Student: The target is the RutC family protein BUsg_359 from Buchnera aphidicola subsp. Schizaphis graminum: MNVIVNTENAPKPIGPYSQAIKNENFLIISGQIPIDVKSGKIPNNISEQTYIVLKNIKSIIIASKYTIQDIIKITVFTTNLEKIHIINEIYEKFFIDNKSSFPTRSCIEVQKLPKNVKIEMEAMAFKK

The starting antibody Fv is: VH: QITLKESGPTLVKPTQTLTLTCSFSGFPHRTSIMDVGWIRQPPGKALEWLALIFLDDDKRHTTSLKTRLTISKDTSKNQVVLTMTNMDPVDTATYYCARGLSPYGAFNDSDKIWGQGTTVTVSS VL: ELVLTQPPSVSAAPGQKVTISCSGSSSNFANLDVSWYQQLPGTAPKLLIYDDNKRPSGIPDRFSGSKSGTSATLGITGLQTGDEADYYCGTYDTDSNEVVFGGGTELTVL

Here is the predicted structure of the unmutated complex.
């Protein structure tokens, strides 16, 4: 049975989707964009945006009673793949700081993202 | 453990340009991530933020001193450099560098650290 | 532009409780993350509280933070003579994209 996850510590859905759904051992997290929950703002630069996306994913992981170590897949959508070195530095630090190995990952360049953001990430987690 | 250390001249003359360097050490991995900022404190007075630089080279400067301040980084040397032009005796202060001043600059409380500071006197 | 206002000084006896306020001049302050710093005499500032109410590792739980509306509060219980210091609130103002500090509060333990 699908259990809808909804936390005040991550952005509310801006369209017809759930923040995340738990089913059995899986947690699937909708694509997160870099909306700062407290201010409602989206910062201009890709480094702040990458940080916020990962923070939003972490908030949903914690609310779901999962850990960062349980993440098995991240998909990164960016409008500027030339900046992958900046994304990777923040991404790497995020998992290292949370004492986690790196999940599997896809990273693709897209023409546009919602709210004209520069980066979006979705995640899948698993625990027995 | 990450540490920050400020270095530069302790005495400058009025009108001279001050150049201060913040050096990072103790990283097991990458050393140039997250924001780094500069703060000063005149003797007996409050903290005053000066400038901030992010990983992607985006920069912030306090509005009142923007035309006098330049902040830059050299990731190969694990350094952030502050330059302040046209020094005046009122700029006498202890200058600190710090990490994690923005809400987007650190994932971890151990990334929110200050250097010990360096005292700069501006006098003829 | 955002201004953070703190009382210039507070005092209390050892073992007592003290609170230090930090008032933001704009309504946006309610949406910002507040940090608190301790500066012992002759030393650099040290982080006590971040994200309004979280303590870094090594900070005892007698230090606490809270925020309501445009006012943030640092609480110190079980006051010790080693707590005599200057205390600063600080934040990153997302409207101006500047770091802002309060004027500081001198704590005296009598």
């Amino acid at each position: 049975m699908n259990v809808i996850v909804n936390t005040e510590n991550a952005p509310k859905p801006i369209g017809p989707y759930s923040q995340a759904i738990k089913n059995e051992n899986f947690l699937i997290i909708s694509g997160q964009i870099p909306i700062d929950v407290k201010s409602g703002k989206i910062p201009n630069n890709i480094s702040e945006q990458t940080y916020i996306v990962l923070k939003n994913i972490k908030s949903i992981i914690i609310a779901s009673k999962y850990t960062i170590q349980d993440i098995i897949k991240i998909t990164v959508f960016t409008t500027n793949l030339e900046k992958i070195h900046i994304i990777n530095e923040i991404y790497e630090k995020f998992f290292i700081d949370n004492k986690s190995s790196f999940p599997t990952r896809s990273c693709i360049e897209v023409q546009k993202l919602p709210k004209n953001v520069k980066i979006e990430m979705e995640a899948m987690a698993f625990k027995k | 453990q990450i540490t920050l250390k400020e270095s530069g001249p302790t005495l400058v003359k009025p009108t001279q340009t001050l150049t201060l360097t913040c050096s990072f050490s103790g990283f097991p991995h990458r050393t140039s991530i997250m924001d780094v900022g500069w703060i000063r404190q005149p003797p007996g007075k409050a903290l005053e933020w000066l400038a901030l630089i992010f990983l992607d080279d985006d920069k912030r400067h306090t509005t009142s001193l923007k035309t006098r301040l330049t902040i830059s980084k050299d990731t190969s040397k694990n350094q952030v450099v502050l330059t302040m032009t046209n020094m005046d005796p009122v700029d006498t202060a202890t200058y600190y560098c710090a990490r994690g001043l923005s809400p987007y600059g650190a994932f971890n409380d151990s990334d929110k650290i200050w250097g010990q500071g360096t005292t700069v006197t501006v006098s003829s | 532009e955002l201004v953070l206002t703190q009382p210039p000084s507070v005092s209390a006896a050892p073992g007592q409780k003290v609170t230090i306020s930090c008032s933001g001049s704009s309504s946006n302050f309610a949406n910002l993350d507040v940090s608190w710093y301790q500066q012992l005499p002759g030393t650099a500032p040290k982080l006590l509280i971040y994200d309004d109410n979280k303590r870094p590792s090594g900070i005892p739980d007698r230090f606490s933070g809270s925020k309501s509306g445009t006012s943030a509060t640092l609480g110190i219980t079980g006051l010790q003579t080693g707590d005599e210091a200057d205390y600063y609130c600080g934040t990153y103002d997302t409207d101006s994209n500047e770091v802002v500090f309060g004027g500081g509060t001198e704590l005296t333990v009598l």

Tutor: Every structure and binding outcome we discuss is a computational prediction, not a measurement.

Student: Numbering each chain sequentially, what does heavy S110E in CDR-H3 do?

Tutor: It ranks about level with the starting design, which remains the running best. Neither serine nor glutamate keeps a contact with the target here, so the added charge appears to have no partner.

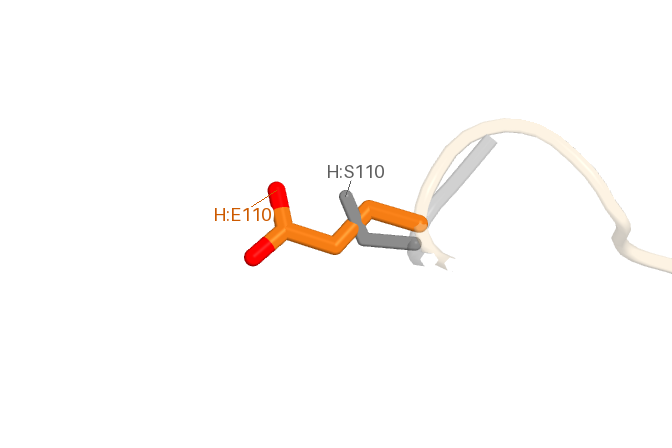
Heavy S110E is shown with the old side chain gray and the new one orange; target residues, blue in close-ups, are too distant to appear here. Dashes in these pictures mark polar contacts in a single prediction; the text follows the consensus of the predictions, so the two can differ.

Student: And heavy Y104F, in the same loop?

Tutor: Predicted affinity is essentially unchanged. Both rings lie against target Glu48, Tyr51 and Ile52, suggesting that the ring does the packing and the hydroxyl is dispensable.

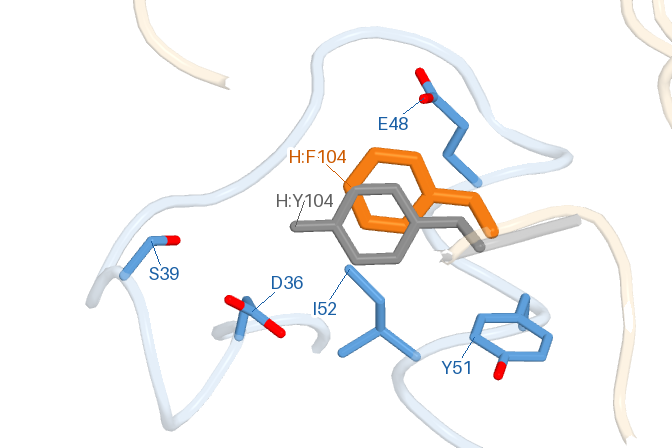
Heavy Y104F is shown with target Asp36, Ser39, Glu48, Tyr51 and Ile52.

Student: What about heavy S32R in CDR-H1?

Tutor: By the score, it is a tie. Heavy Ser32 hydrogen-bonds to target Glu89, whereas arginine gives up that bond and sits near the similarly positive target Lys93. New contacts elsewhere may offset this.

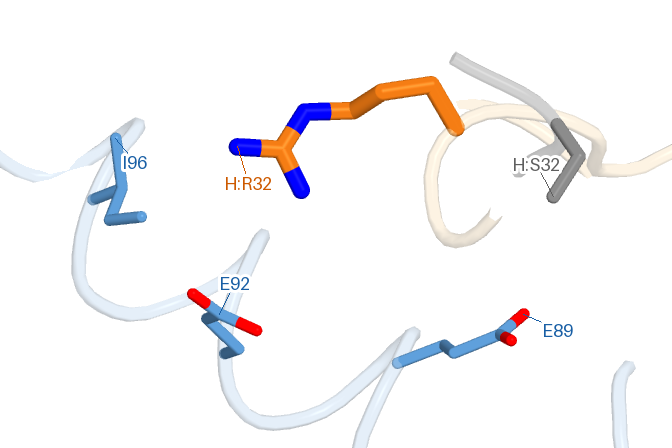
Heavy S32R appears with target Glu89, Glu92 and Ile96.

Student: And lysine there, heavy S32K?

Tutor: This mutant also ranks about the same. Lysine rests against target Glu89 in place of serine's hydrogen bond, but the opposite charges form no steady salt bridge.

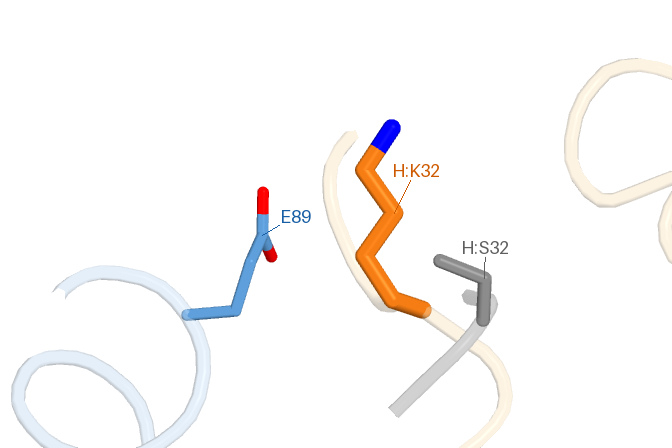
Heavy S32K is drawn beside target Glu89.

Student: How does heavy F107W in CDR-H3 fare?

Tutor: Predicted affinity hardly moves. Phenylalanine touches target Tyr51, Ile90, Lys93 and Phe94. The larger tryptophan trades target Ile90 for Leu54 and Lys55, and its backbone hydrogen-bonds to Tyr51. Heavy Pro103 and Tyr104 lose their contacts with that tyrosine, which may cancel any benefit.

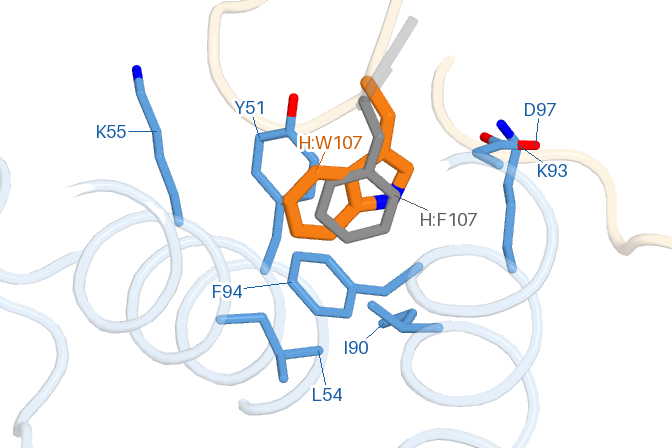
Heavy F107W is shown among target residues including Tyr51, Leu54, Lys55, Lys93 and Phe94.

Student: What happens with heavy M34Y in CDR-H1?

Tutor: It is neither superior nor inferior by the score. Methionine leans on target Lys93; tyrosine does too, adding a hydrogen bond to it and reaching target Tyr51. Other contacts disappear, including that of heavy Phe54 with target Glu48.

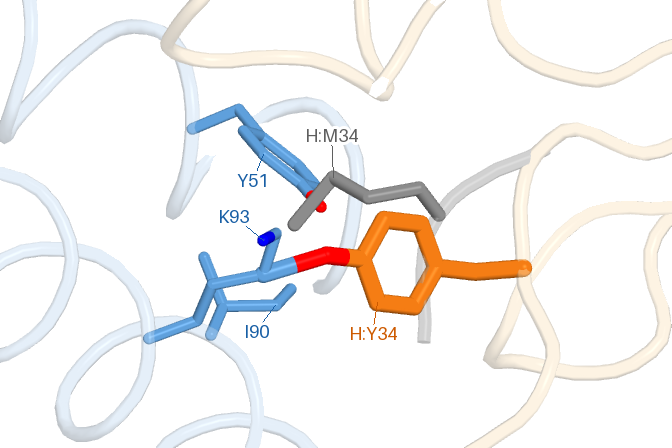
Heavy M34Y appears with target Tyr51, Ile90 and Lys93.

Student: And heavy H29F, also in CDR-H1?

Tutor: Its rank is much the same. Histidine touches target Ile96, while phenylalanine has no lasting contact, so that interaction seems to contribute little.

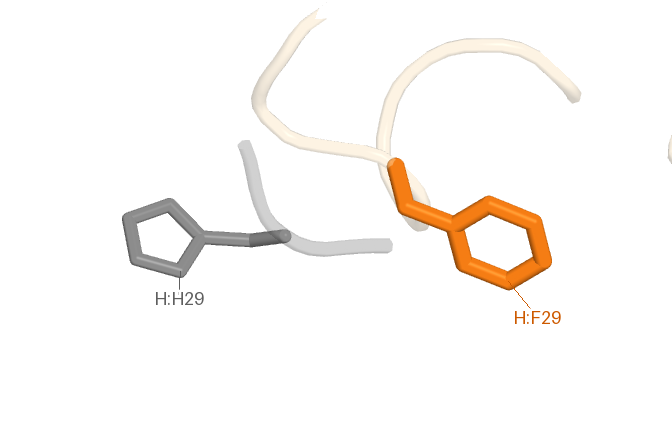
Heavy H29F is shown with the old binder overlaid on the new pose and no target residue in range.

Student: What does heavy D56S do in CDR-H2?

Tutor: Predicted affinity stays about level. Aspartate sits against target Asn45, Ser47 and Ile86 and hydrogen-bonds to Ser47. The smaller serine keeps that bond and the packing against target Asn45, suggesting that the negative charge is optional.

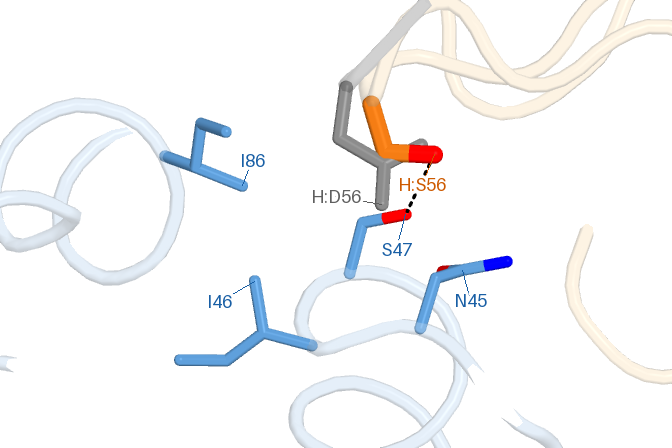
Heavy D56S is drawn with target Asn45, Ile46, Ser47 and Ile86.

Student: How about heavy I33L in CDR-H1?

Tutor: The score cannot separate it from the running best. Isoleucine only grazes target Glu89, and leucine makes no consistent contact, as fits a position at the margin of the interface.

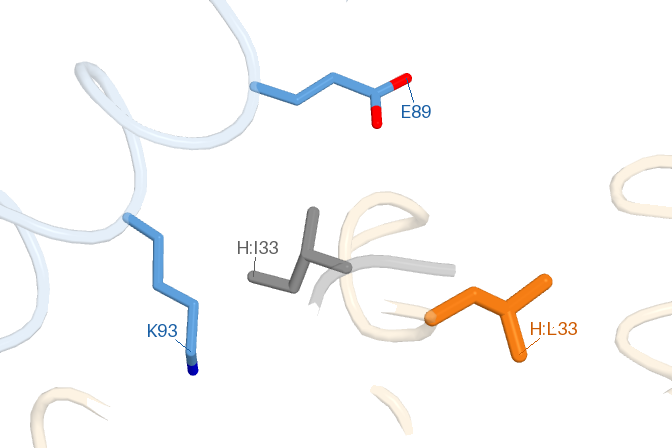
Heavy I33L appears with target Glu89 and Lys93.

Student: What comes of heavy P103D in CDR-H3?

Tutor: Predicted affinity is lower. Both residues hydrogen-bond to target Tyr51 through their backbone, so the local contact does not explain the drop. Proline's rigidity may help shape the loop, and some distant contacts are lost, such as heavy Leu55 with target Ile86.

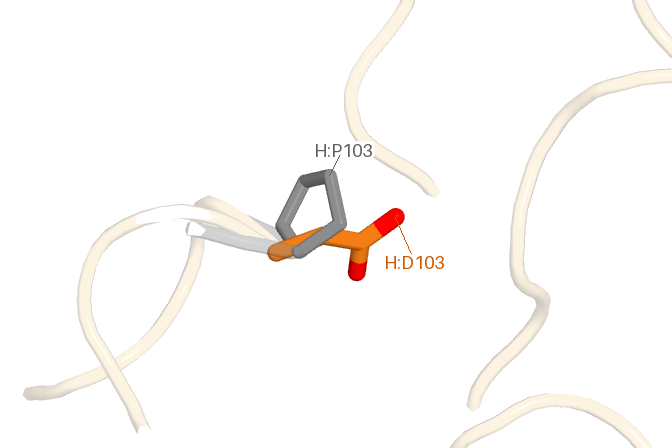
Heavy P103D is shown with no target residue near enough to draw.

Student: And heavy D56N in CDR-H2?

Tutor: It ranks lower, so the starting design is still the running best. Asparagine touches target Ser47 but loses the hydrogen bond to it, along with the packing against target Asn45 and Ile86. Since neutral serine is tolerated here, these lost contacts are a likelier cause than the lost charge.

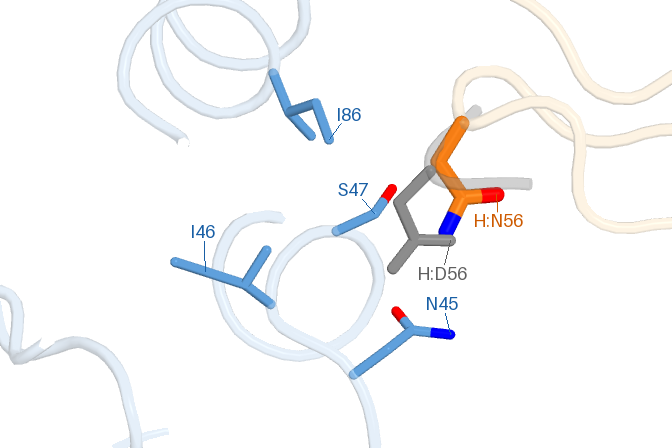
Heavy D56N is shown with target Asn45, Ile46, Ser47 and Ile86.

Student: What about heavy G105S in CDR-H3?

Tutor: Predicted affinity is higher, and this mutant becomes the running best. Glycine has no stable contact, and serine merely brushes target Tyr51. However, heavy Ser102 gains a hydrogen bond to target Glu48, and heavy Asp56 now meets target Ile46. Both contacts also appear in the neutral heavy S32R mutant, so they may not suffice; replacing flexible glycine may also steady the loop.

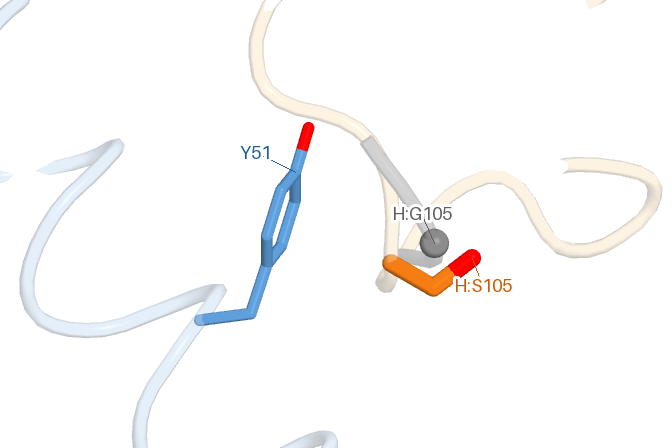
Heavy G105S is drawn beside target Tyr51.

Student: What if that serine becomes threonine, heavy S105T?

Tutor: It is slightly superior by the score and is carried forward. Threonine lightly touches target Glu48 as well as Tyr51, and heavy Arg30 gains a salt bridge to target Glu92. The branched side chain might restrict the loop a little further.

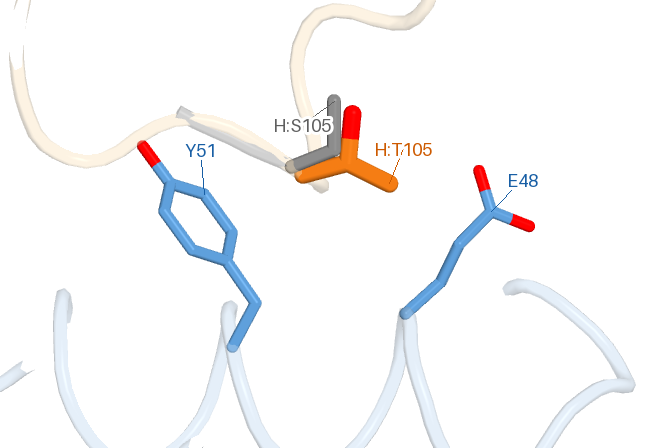
Heavy S105T appears with target Glu48 and Tyr51.

Student: How does heavy Y104F/light N31G, spanning CDR-H3 and CDR-L1, compare?

Tutor: The pair ranks higher, and both substitutions join the running best. Heavy Phe104 keeps the tyrosine's contacts with target Asp36, Pro43, Glu48 and Ile52 but loses Tyr51. Light Gly31, like the asparagine before it, only skims target Lys38 and Ser39. These contacts do not explain the gain. Heavy Y104F alone is neutral in the starting design, but its loop has since changed, so neither substitution can take the credit.

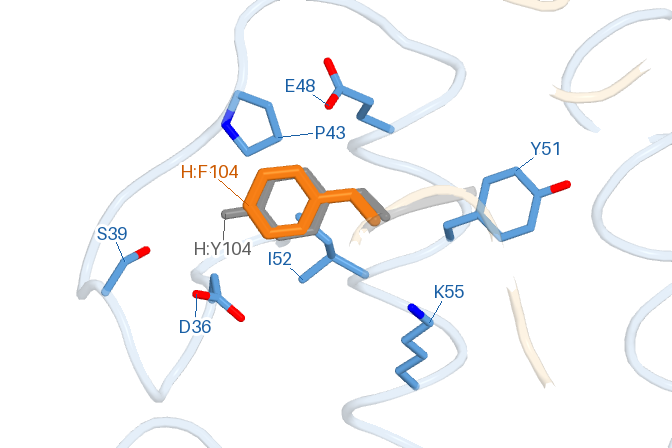
Heavy Y104F is shown among target residues including Asp36, Pro43, Glu48, Tyr51 and Ile52.

Student: And heavy F107V in CDR-H3?

Tutor: Predicted affinity is slightly higher, so valine stays. The phenylalanine lies against target Tyr51, Leu54, Ile90, Lys93 and Phe94, whereas valine has no persistent contact. Meanwhile, heavy Arg99 is no longer close to target Lys93. Relief of that repulsion might help, though it also occurs without benefit in heavy F107W and I33L, so the cause remains uncertain.

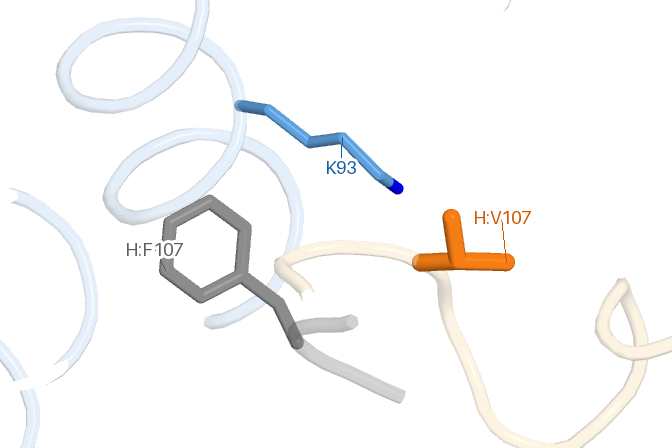
Heavy F107V appears with target Lys93, the old binder superimposed on the new pose.

Student: What does heavy S32E/light L32E do, in CDR-H1 and CDR-L1?

Tutor: It ties with the running best and is not kept. Heavy Glu32 replaces a hydrogen bond to target Glu89 with a close approach of two negative charges, perhaps offset by a new salt bridge from heavy Arg30 to the same residue. Light Glu32 retains leucine's hydrogen bond to target Lys38, which comes from the binder's backbone.

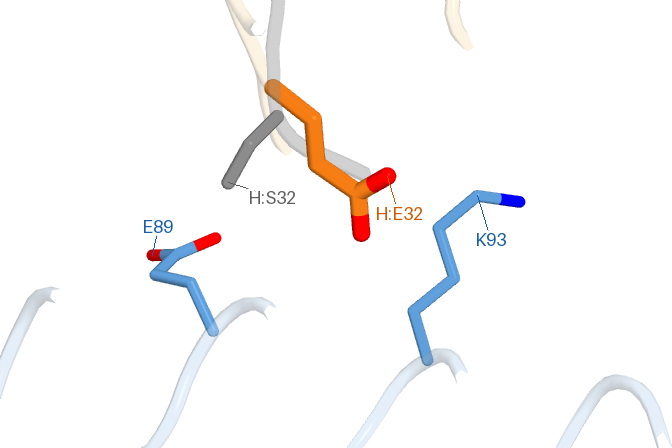
Heavy S32E is drawn with target Glu89 and Lys93.

Student: How about heavy N108W in CDR-H3?

Tutor: It is far inferior by the score and is dropped. Asparagine hydrogen-bonds to target Asp97. With tryptophan, the complex cannot be modelled reliably, so its contacts are unknown. Plausibly, the bulky ring fits poorly where a small polar group served.

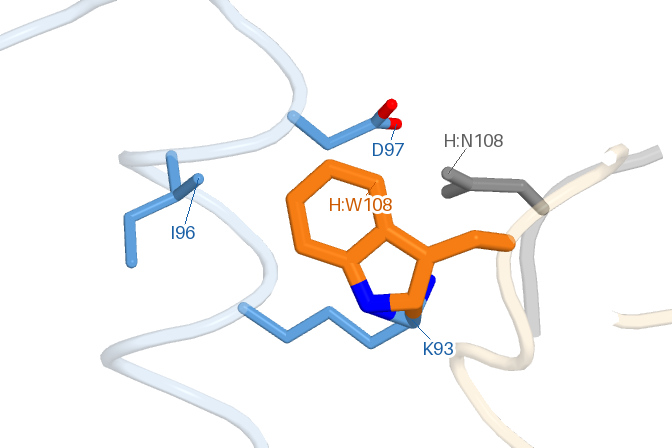
Heavy N108W is shown with target Lys93, Ile96 and Asp97.

Student: What happens with light T94D in CDR-L3?

Tutor: Predicted affinity is about the same, and threonine stays. Both residues rest against target Lys41, and aspartate adds a salt bridge to it. Yet heavy Asp56 loses its hydrogen bonds to target Ser47, and heavy Arg30 its bridge to target Glu92, possibly evening things out.

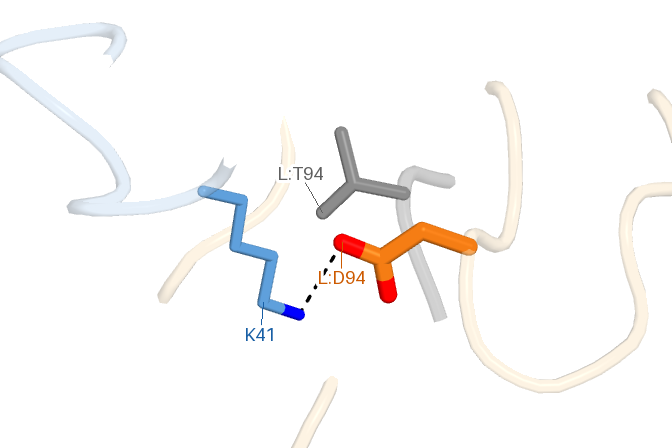
Light T94D appears beside target Lys41.

Student: And light N28D in CDR-L1?

Tutor: It ranks level, leaving the running best unchanged. Asparagine has no regular contact, while aspartate reaches target Lys41 and forms a salt bridge. Losses elsewhere may balance this: heavy Arg30 again parts from target Glu92, and heavy Phe104 from target Pro43.

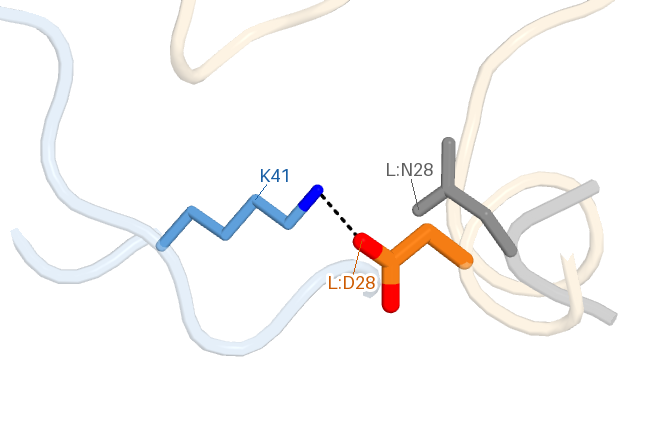
Light N28D is drawn with target Lys41.

Student: Which design is best overall?

Tutor: The one carrying heavy Y104F/G105T/F107V and light N31G. Its predicted affinity is far higher than that of the start, and its interface is modelled with confidence. Its sequence is: VH: QITLKESGPTLVKPTQTLTLTCSFSGFPHRTSIMDVGWIRQPPGKALEWLALIFLDDDKRHTTSLKTRLTISKDTSKNQVVLTMTNMDPVDTATYYCARGLSPFTAVNDSDKIWGQGTTVTVSS VL: ELVLTQPPSVSAAPGQKVTISCSGSSSNFAGLDVSWYQQLPGTAPKLLIYDDNKRPSGIPDRFSGSKSGTSATLGITGLQTGDEADYYCGTYDTDSNEVVFGGGTELTVL

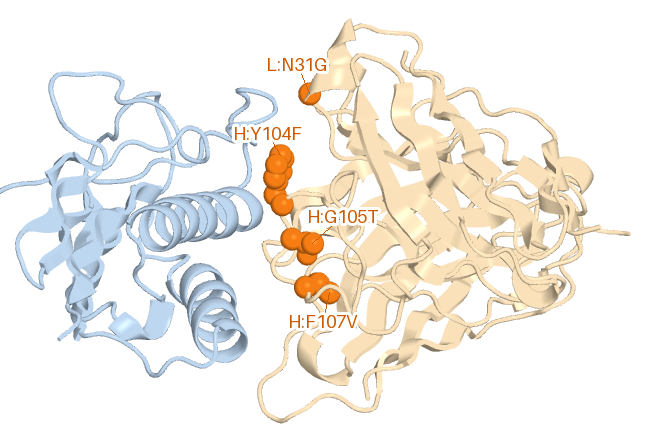
The whole final complex is shown with the target pale blue, the binder pale orange and the side chains that differ from the start as orange spheres.

Student: So what does this target want from a binder?

Tutor: In CDR-H3, the predictions favor an aromatic ring at heavy position 104, against target Asp36, Pro43, Glu48 and Ile52. Small polar side chains supply hydrogen bonds, from heavy Ser102 to target Glu48 and from heavy Asn108 to target Asp97. Heavy Pro103, Thr105 and Val107 are preferred despite little direct contact, perhaps for their effect on loop shape.

In CDR-H2, they favor a short side chain at heavy position 56 that hydrogen-bonds to target Ser47, as aspartate and serine do. Beside it, hydrophobic heavy Phe54 and Leu55 cover target Asn45, Glu48, Ile86 and Glu89, and heavy Asp58 bonds to target Asn45. In CDR-H1, heavy Arg30, Ser32 and Met34 meet target Glu92, Glu89 and Lys93 respectively, and the latter two heavy positions tolerate change.

The light chain supplies acids for the target's lysines: light Asp33 and Asp52 pair with target Lys38, and light Asp95 with target Lys41. Further salt bridges to that lysine bring no predicted gain, nor do larger rings at heavy positions 34 and 107. The predictions argue against aspartate at heavy position 103, asparagine at heavy position 56 and, above all, tryptophan at heavy position 108.